The target is a bacterial muconolactone isomerase domain-containing protein.

Target sequence: MLFYLQMRWNFEGRLSQDQLWDLEAKETEHAQETIDNGIVKGIWKVAGQRRVICVCDLPSAEELDRALMGRLPMHEYLEFEAIWPLRDYQGFAEDVKKHYRFEDENA

Starting nanobody, numbered sequentially along the chain: EVQLVESGGGLVQPGRSLTLSCAASGFTISGYIMGWYRQAPGKQRELVAAIFFSTTNYADSVKGRFTISRDNAKNSIYLQMNSLRPEDTALYYCAAQALFSLYPYWGQGTQVTVSS

Folding the sequences together gives this model.
């Protein structure tokens, strides 16, 4: 299932902004290209803000909790501001046609 | 120092099996999207399989033949390759990508050659 994730860097009083950028730069030191892994559906830096958003495909809330509370890179500075389970829009549209009535009276 | 070291490549006949291994050091794989990628001569590097917790993703060309697995205790991932075909011939790379990072760490690759 898809999740929308929004995080910010919680660094104030702990790091200077240059120290934060130095930590972030270490993750890119050996990078040569971005590669689609099929699990991360998209990742964006929020322009003008110290925030990143991601859409990812994870099987459950349990797996999501393990992923986010685990030892992610820079986990000490990550603060999750939104964690929203997403639904396929077409499936939503079909349920709207049924007025969200799932008893088989109309099937 | 982050390192990914692949092993288990070789020359095999069509229809046979191989198991690739990737040992990680300098980080714990459990928080990373781990994957196998391959590059044949003159082609772009392509996804073969990826694993993140219990989520797996496979290229259509390998579904039902290849299986990715992870052993967190050994800090390693594996690729079981069954029913190998000549078109599976490539340099196979291990990669690790953090959820909020655009750039993976790459291994050096291990060669798989499928030929009569």

All structures and binding effects here are model predictions rather than measurements, and experiments might show something different.

What happens when the starting nanobody, our first parent, takes A98T+L102S in CDR3?

Result: The pair is predicted to be neutral, so the parent stays. Threonine at 98 rests against target P73 just as alanine does. Binder L102 lies against target T34 and I43, whereas the small, polar serine only grazes that area. The leucine contacts appear dispensable, unless the threonine makes up for their loss.

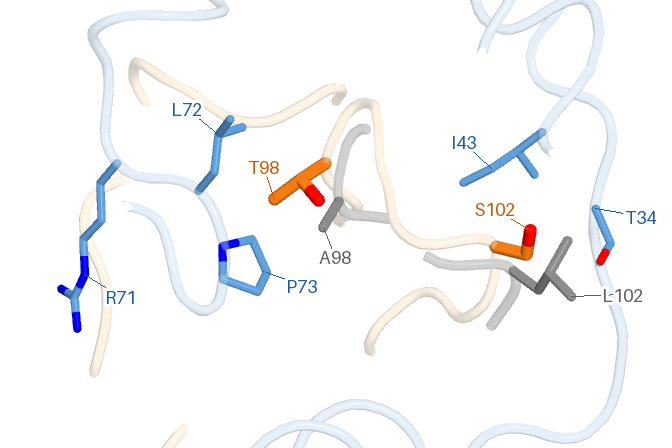
A98T+L102S near target T34, I43 and P73, with old side chains in gray, new ones in orange and target residues in blue. Here and below, any dashes link polar atoms that lie close in one sampled model; the discussion ignores those that don't recur across predictions.

How does a larger side chain fare at the same position, with L102Y alone?

Result: Computed binding is about the same, and the mutation is not kept. Tyrosine retains the contacts with target T34 and I43, and its backbone hydrogen-bonds to T34. Binder P104 also reaches target T34, and binder W106 reaches target Q32. Additional contacts evidently need not add up to a predicted gain.

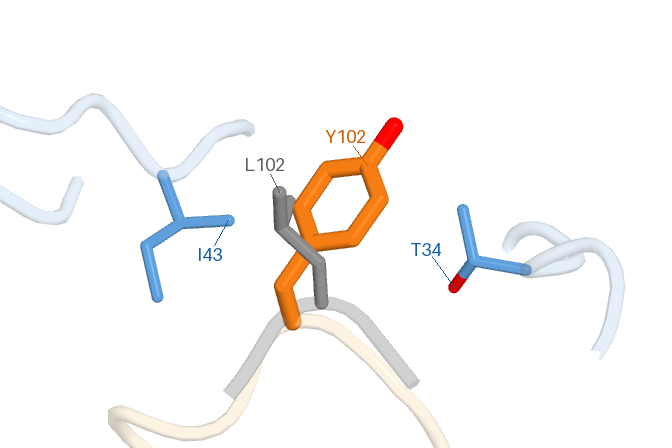
L102Y beside target T34 and I43.

What about exchanging two hydrophobic residues in CDR1 and CDR2, with I33M+F52L?

Result: This variant is predicted to weaken binding and is dropped. In the parent, I33 touches target N37 and I39, while the F52 ring covers a nonpolar patch formed by target I39, L58 and A67. The variant cannot be placed reliably on the target. Side-chain shape may matter as well as hydrophobicity, but neither mutation can be singled out.

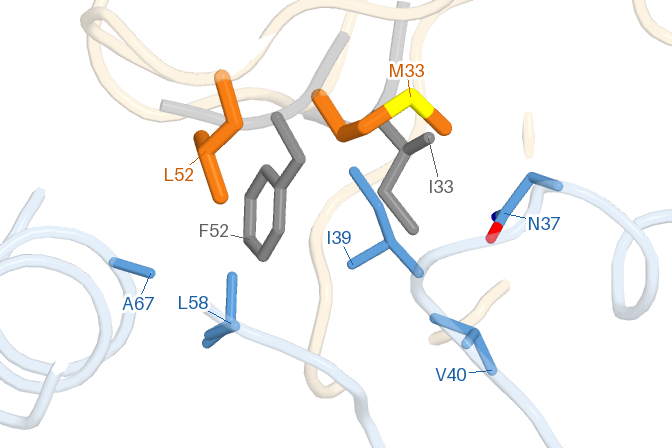
I33M+F52L with target N37, I39, L58 and A67.

Suppose the CDR1 tyrosine becomes valine, Y32V?

Result: Computed binding goes down, so the tyrosine stays. Binder Y32 lies against target P73, and aromatic faces generally pair well with proline rings. A short, branched valine may be unable to supply that surface, although the variant's modelled complex is too uncertain to show it.

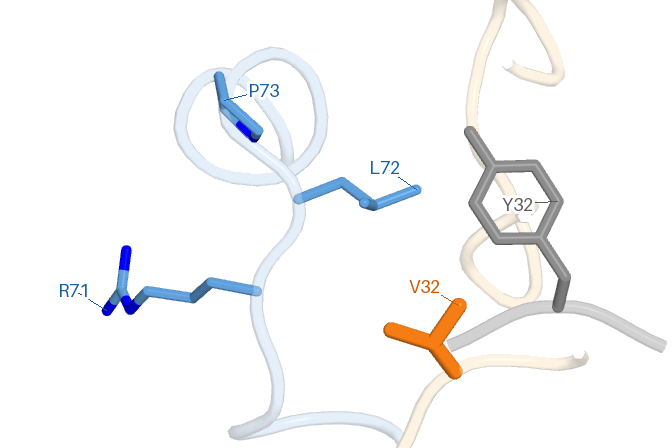
Y32V near target R71, L72 and P73.

And what does an aromatic-to-valine mutation do in CDR2, as F53V?

Result: It is predicted to be neutral, and the parent is retained. Binder F53 contacts E63, R66 and A67 on a target helix. Valine gives up E63 but still meets the other two, which suggests that a modest nonpolar side chain is enough here.

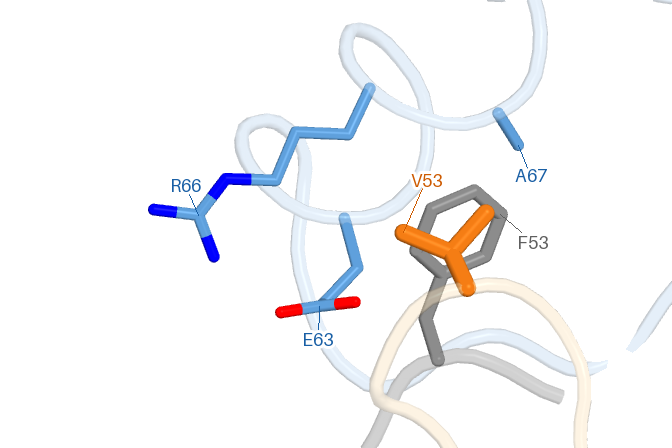
F53V alongside target E63, R66 and A67.

What follows from Q97V+F100I in CDR3?

Result: The pair is predicted to be deleterious and is discarded. The parent's Q97 hydrogen-bonds to target N37, and its F100 nestles among L5, M7, V52, C54 and F80 on the target's strands. No dependable binding arrangement emerges for the variant. Valine has no side-chain hydrogen-bonding group, and isoleucine would probably fill the hydrophobic pocket less completely, so either could be responsible.

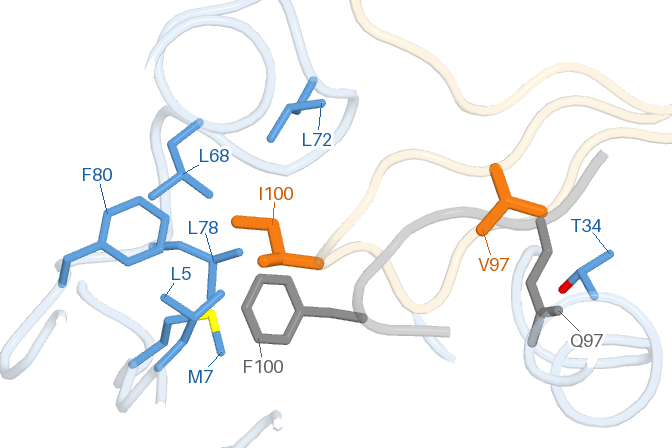
Q97V+F100I among target L5, M7, T34, L72 and F80.

What if a CDR1 glycine acquires a large side chain, with G31Y?

Result: The mutation is predicted to strengthen binding, and this variant becomes the parent. Glycine makes only glancing contact with target L72, while tyrosine lies against G70 and R71 of the same target loop. The likely benefit is that its broad ring covers surface that glycine leaves unused.

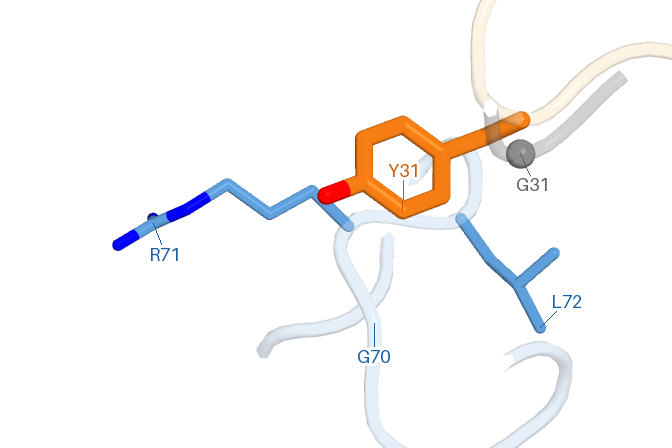
G31Y next to target G70, R71 and L72.

With Y31 in place, how does I33L+Y105K compare?

Result: Computed binding goes down, and neither mutation is kept. Leucine at 33 preserves the contacts with target N37 and I39, though binder A50 loses touch with N37. Binder Y105 leans on target H30 and hydrogen-bonds to the backbone of target K26, but lysine finds no consistent partner. That points toward position 105, without clearing the leucine.

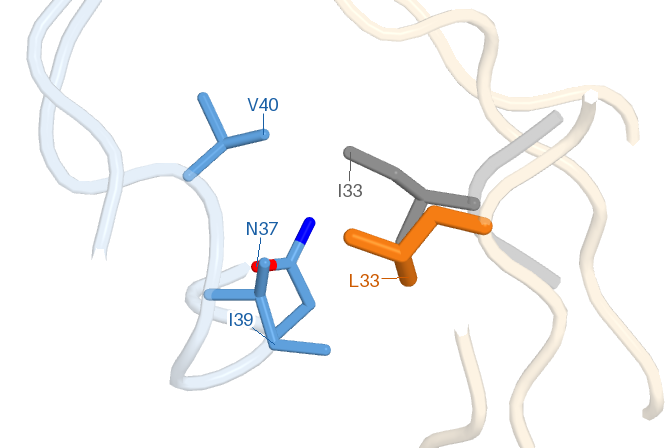
I33L with target N37, I39 and V40.

What comes of making two aromatic residues aliphatic, with F53I+Y103L?

Result: This is predicted to weaken binding greatly, so the parent stands. Its F53 touches target R66 and A67, and its Y103 spreads across target T28, A31, E33 and T34. The variant has no trustworthy modelled position. Since valine is tolerated at 53 in the starting design, losing the Y103 ring is the likelier cause, though that remains an inference.

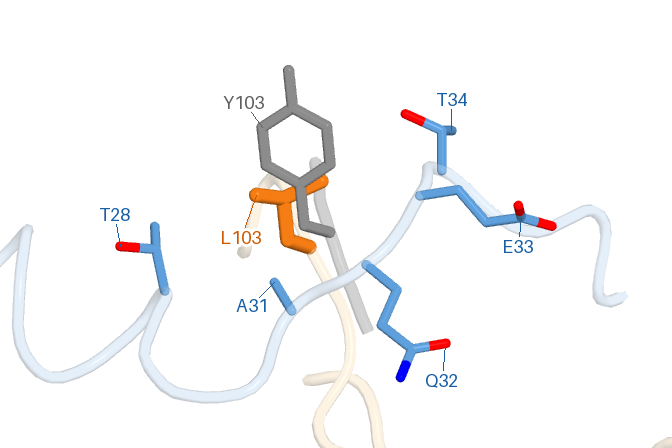
Y103L against target T28, A31, E33 and T34.

Where does I33A+N57D take the design?

Result: Computed binding goes down sharply, and the variant is set aside. Binder I33 sits against target N37 and I39, while binder N57 touches target G38 and hydrogen-bonds to the N37 backbone. Both mutations therefore act on one target loop. Alanine removes nonpolar bulk and aspartate brings negative charge to an already acidic stretch, but the new complex is too poorly defined to confirm either explanation.

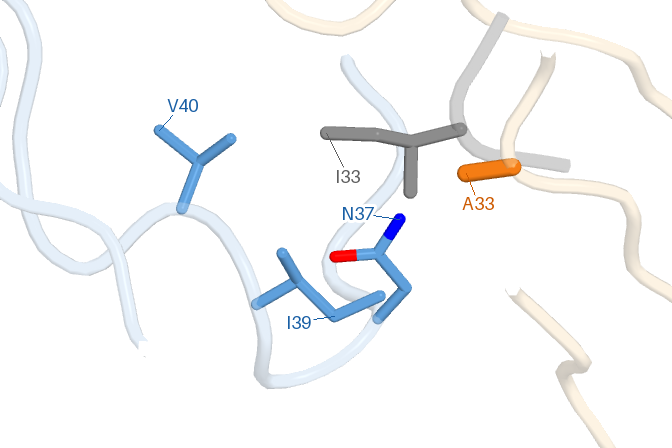
I33A near target N37, I39 and V40.

How does the parent respond to Y31G+Y103F?

Result: The combination is predicted to be deleterious, and both tyrosines stay. Returning to glycine gives up the contacts with target G70 and R71. Phenylalanine at 103 keeps target T28 and A31 but loses E33 and T34. The hydroxyl may extend the ring's reach, yet undoing G31Y could account for the decline by itself.

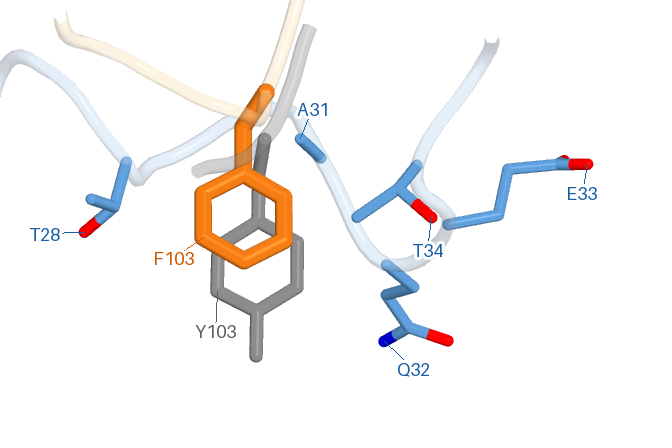
Y103F beside target T28, A31, E33 and T34.

What would you expect from S54K+Y105H?

Result: It is predicted to weaken binding and is not adopted. Binder S54 hydrogen-bonds to target E63 through both backbone and side chain. Lysine keeps the backbone bond and forms a salt bridge with E63, but also approaches the positively charged target R66. Histidine at 105 loses the tyrosine's hold on target K26 and H30, merely brushing E27 and E29. Repulsion, the lost tyrosine contacts or both may outweigh the salt bridge.

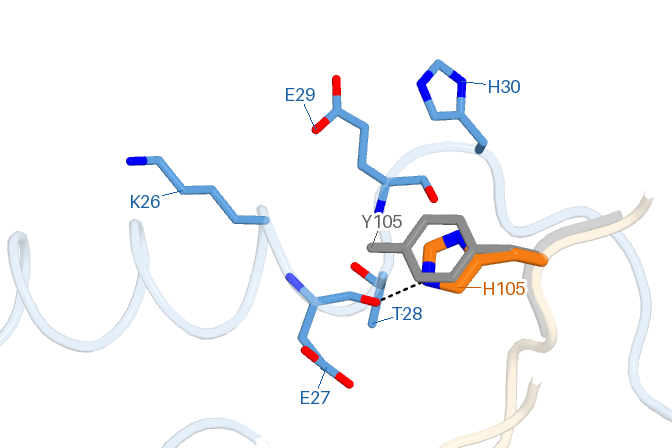
Y105H along target residues K26 to H30.

What happens when L102Y comes with a nearby mutation, as L102Y+P104A?

Result: Computed binding goes up, and both mutations join Y31 in the new parent. Previously, binder L102 touches target T34 and binder P104 touches target I35. Now Y102 contacts and hydrogen-bonds to target E33, and the main chains pair up, binder Y102 with target T34 and binder A104 with target Q32. Binder Q97, Y105 and W106 gain contacts along this stretch, while binder I33 and A50 lose theirs with target N37.

Proline lacks a backbone NH, so alanine plausibly permits this pairing. L102Y alone is neutral in the earlier parent, which suggests that the gain needs P104A, either by itself or together with the tyrosine.

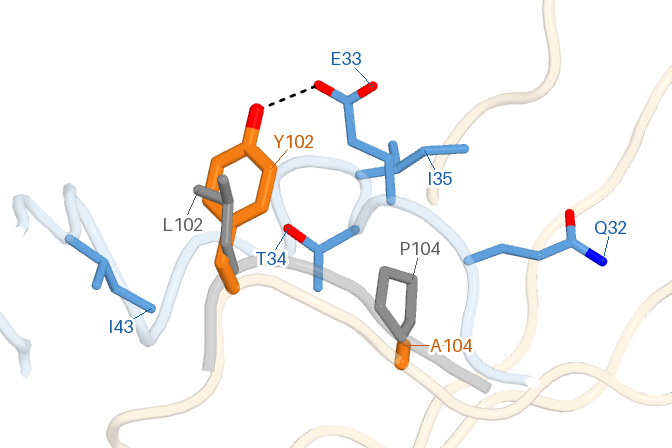
L102Y+P104A with target Q32, E33, T34 and I35.

From this parent, what is the effect of T55S+Y103G?

Result: The variant is predicted to be deleterious and is left behind. Serine at 55 trades threonine's contact with target I39 for a hydrogen bond to the backbone of target D57. Binder Y103 covers target T28, A31, Q32 and E33, whereas glycine scarcely reaches A31 and Q32. The neighbouring Y102 also loses its main-chain pairing with target T34, although binder I33 and A50 regain target N37. The Y103 ring may help hold CDR3 in register, but its effect is not isolated.

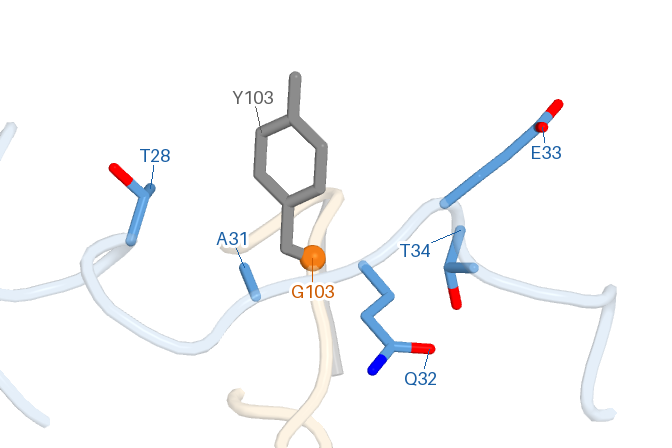
Y103G near target T28 and A31 to T34.

What does F52A do on its own?

Result: Computed binding goes down, so F52 remains. Alanine still touches target I39 but no longer spans the gap to L58 and A67. Binder L99 and F100 pick up target L5 and L68 respectively, while binder Y102 loses a hydrogen bond to target T34. The simplest reading is that this nonpolar patch needs a large side chain to cover it.

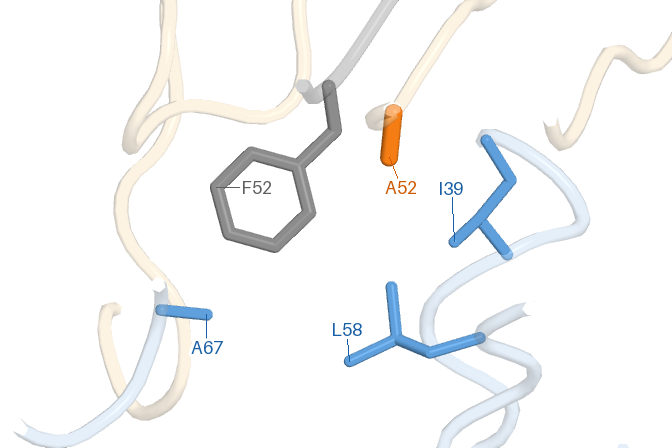
F52A facing target I39, L58 and A67.

How does arginine compare with tyrosine in CDR1, with Y31R?

Result: The mutation is predicted to weaken binding, and the parent keeps Y31. Arginine retains contact with target G70 and hydrogen-bonds to the backbone of target R66, but loses target R71. Binder I33 also regains target N37. With both glycine and arginine falling short, this site seems to prefer a flat, uncharged ring.

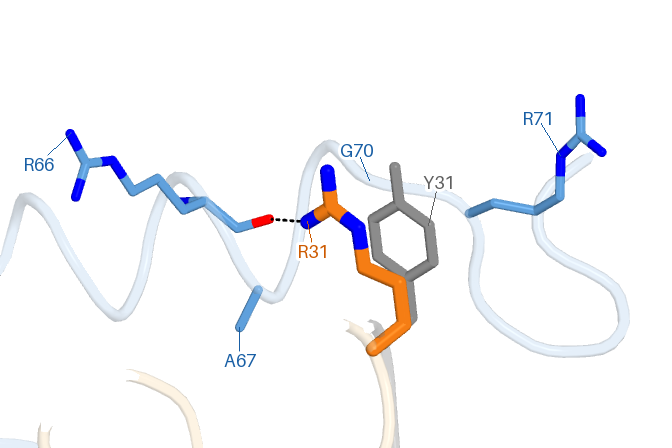
Y31R among target R66, A67, G70 and R71.

What about trimming two neighbours in CDR2, with S54G+T55S?

Result: The pair is predicted to be beneficial and is carried forward. Glycine gives up the hydrogen bonds that binder S54 makes to target E63. Serine at 55 keeps the contact with target I39 and adds a hydrogen bond to the backbone of target D57. Binder Y31 and Y32 gain target L72 and P73 respectively, binder I33 shifts from target I39 to N37, and binder Y102 loses a hydrogen bond to target T34.

Glycine's flexibility may let CDR2 settle more comfortably, but these mixed changes do not fully explain the gain. T55S also appears in a deleterious pair, and neither mutation can take the credit alone.

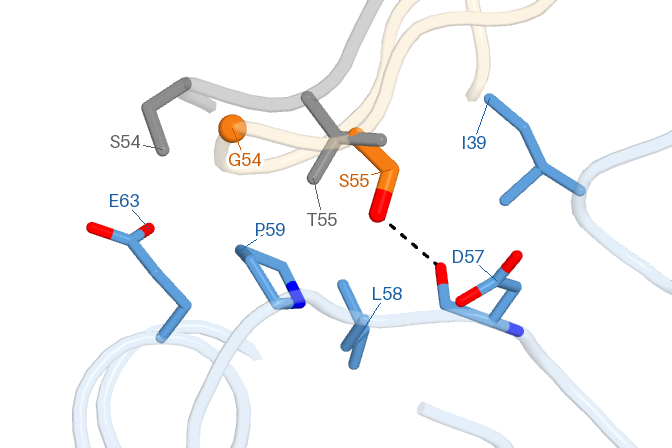
S54G+T55S near target I39, D57, P59 and E63.

The best design overall carries G31Y+S54G+T55S+L102Y+P104A. It is predicted to bind far better than the starting nanobody, with moderate confidence in its modelled interface.

Final sequence: EVQLVESGGGLVQPGRSLTLSCAASGFTISYYIMGWYRQAPGKQRELVAAIFFGSTNYADSVKGRFTISRDNAKNSIYLQMNSLRPEDTALYYCAAQALFSYYAYWGQGTQVTVSS

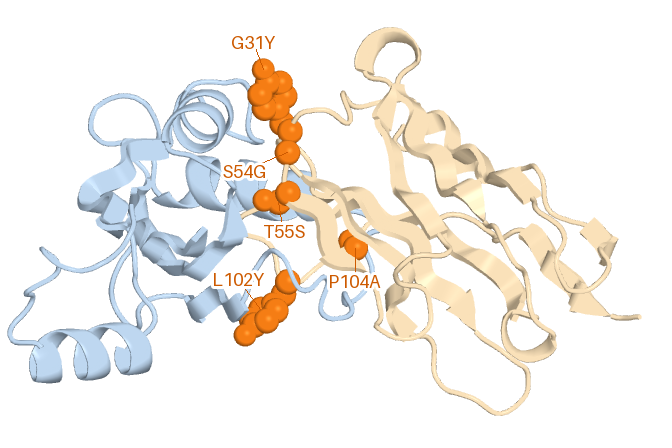
The whole final complex, with the target in pale blue, the binder in pale orange and side chains that differ from the start as orange spheres.

So what does this target want from a binder? The predictions favor aromatic side chains at several binder positions: Y31 against target G70 to L72, Y32 against target P73, and F52 across target I39, L58 and A67. Single mutations support each of these. Paired mutations suggest also keeping binder F100 in the hydrophobic pocket, Y103 and Y105 along target E27 to E33, and I33 with the polar N57 and Q97 around target N37.

The predictions also favor a CDR3 whose backbone can pair with target Q32 and T34, as it does with Y102 and A104, and small residues at binder positions 54 and 55. Position 53 appears more forgiving, since it accepts valine. What they disfavor is shrinking the main aromatic residues, and every variant that introduces a charged side chain, at 31, 54, 57 or 105, has lower computed binding, though only Y31R is tested alone. A new hydrogen bond or salt bridge has to be weighed against the contacts given up with it.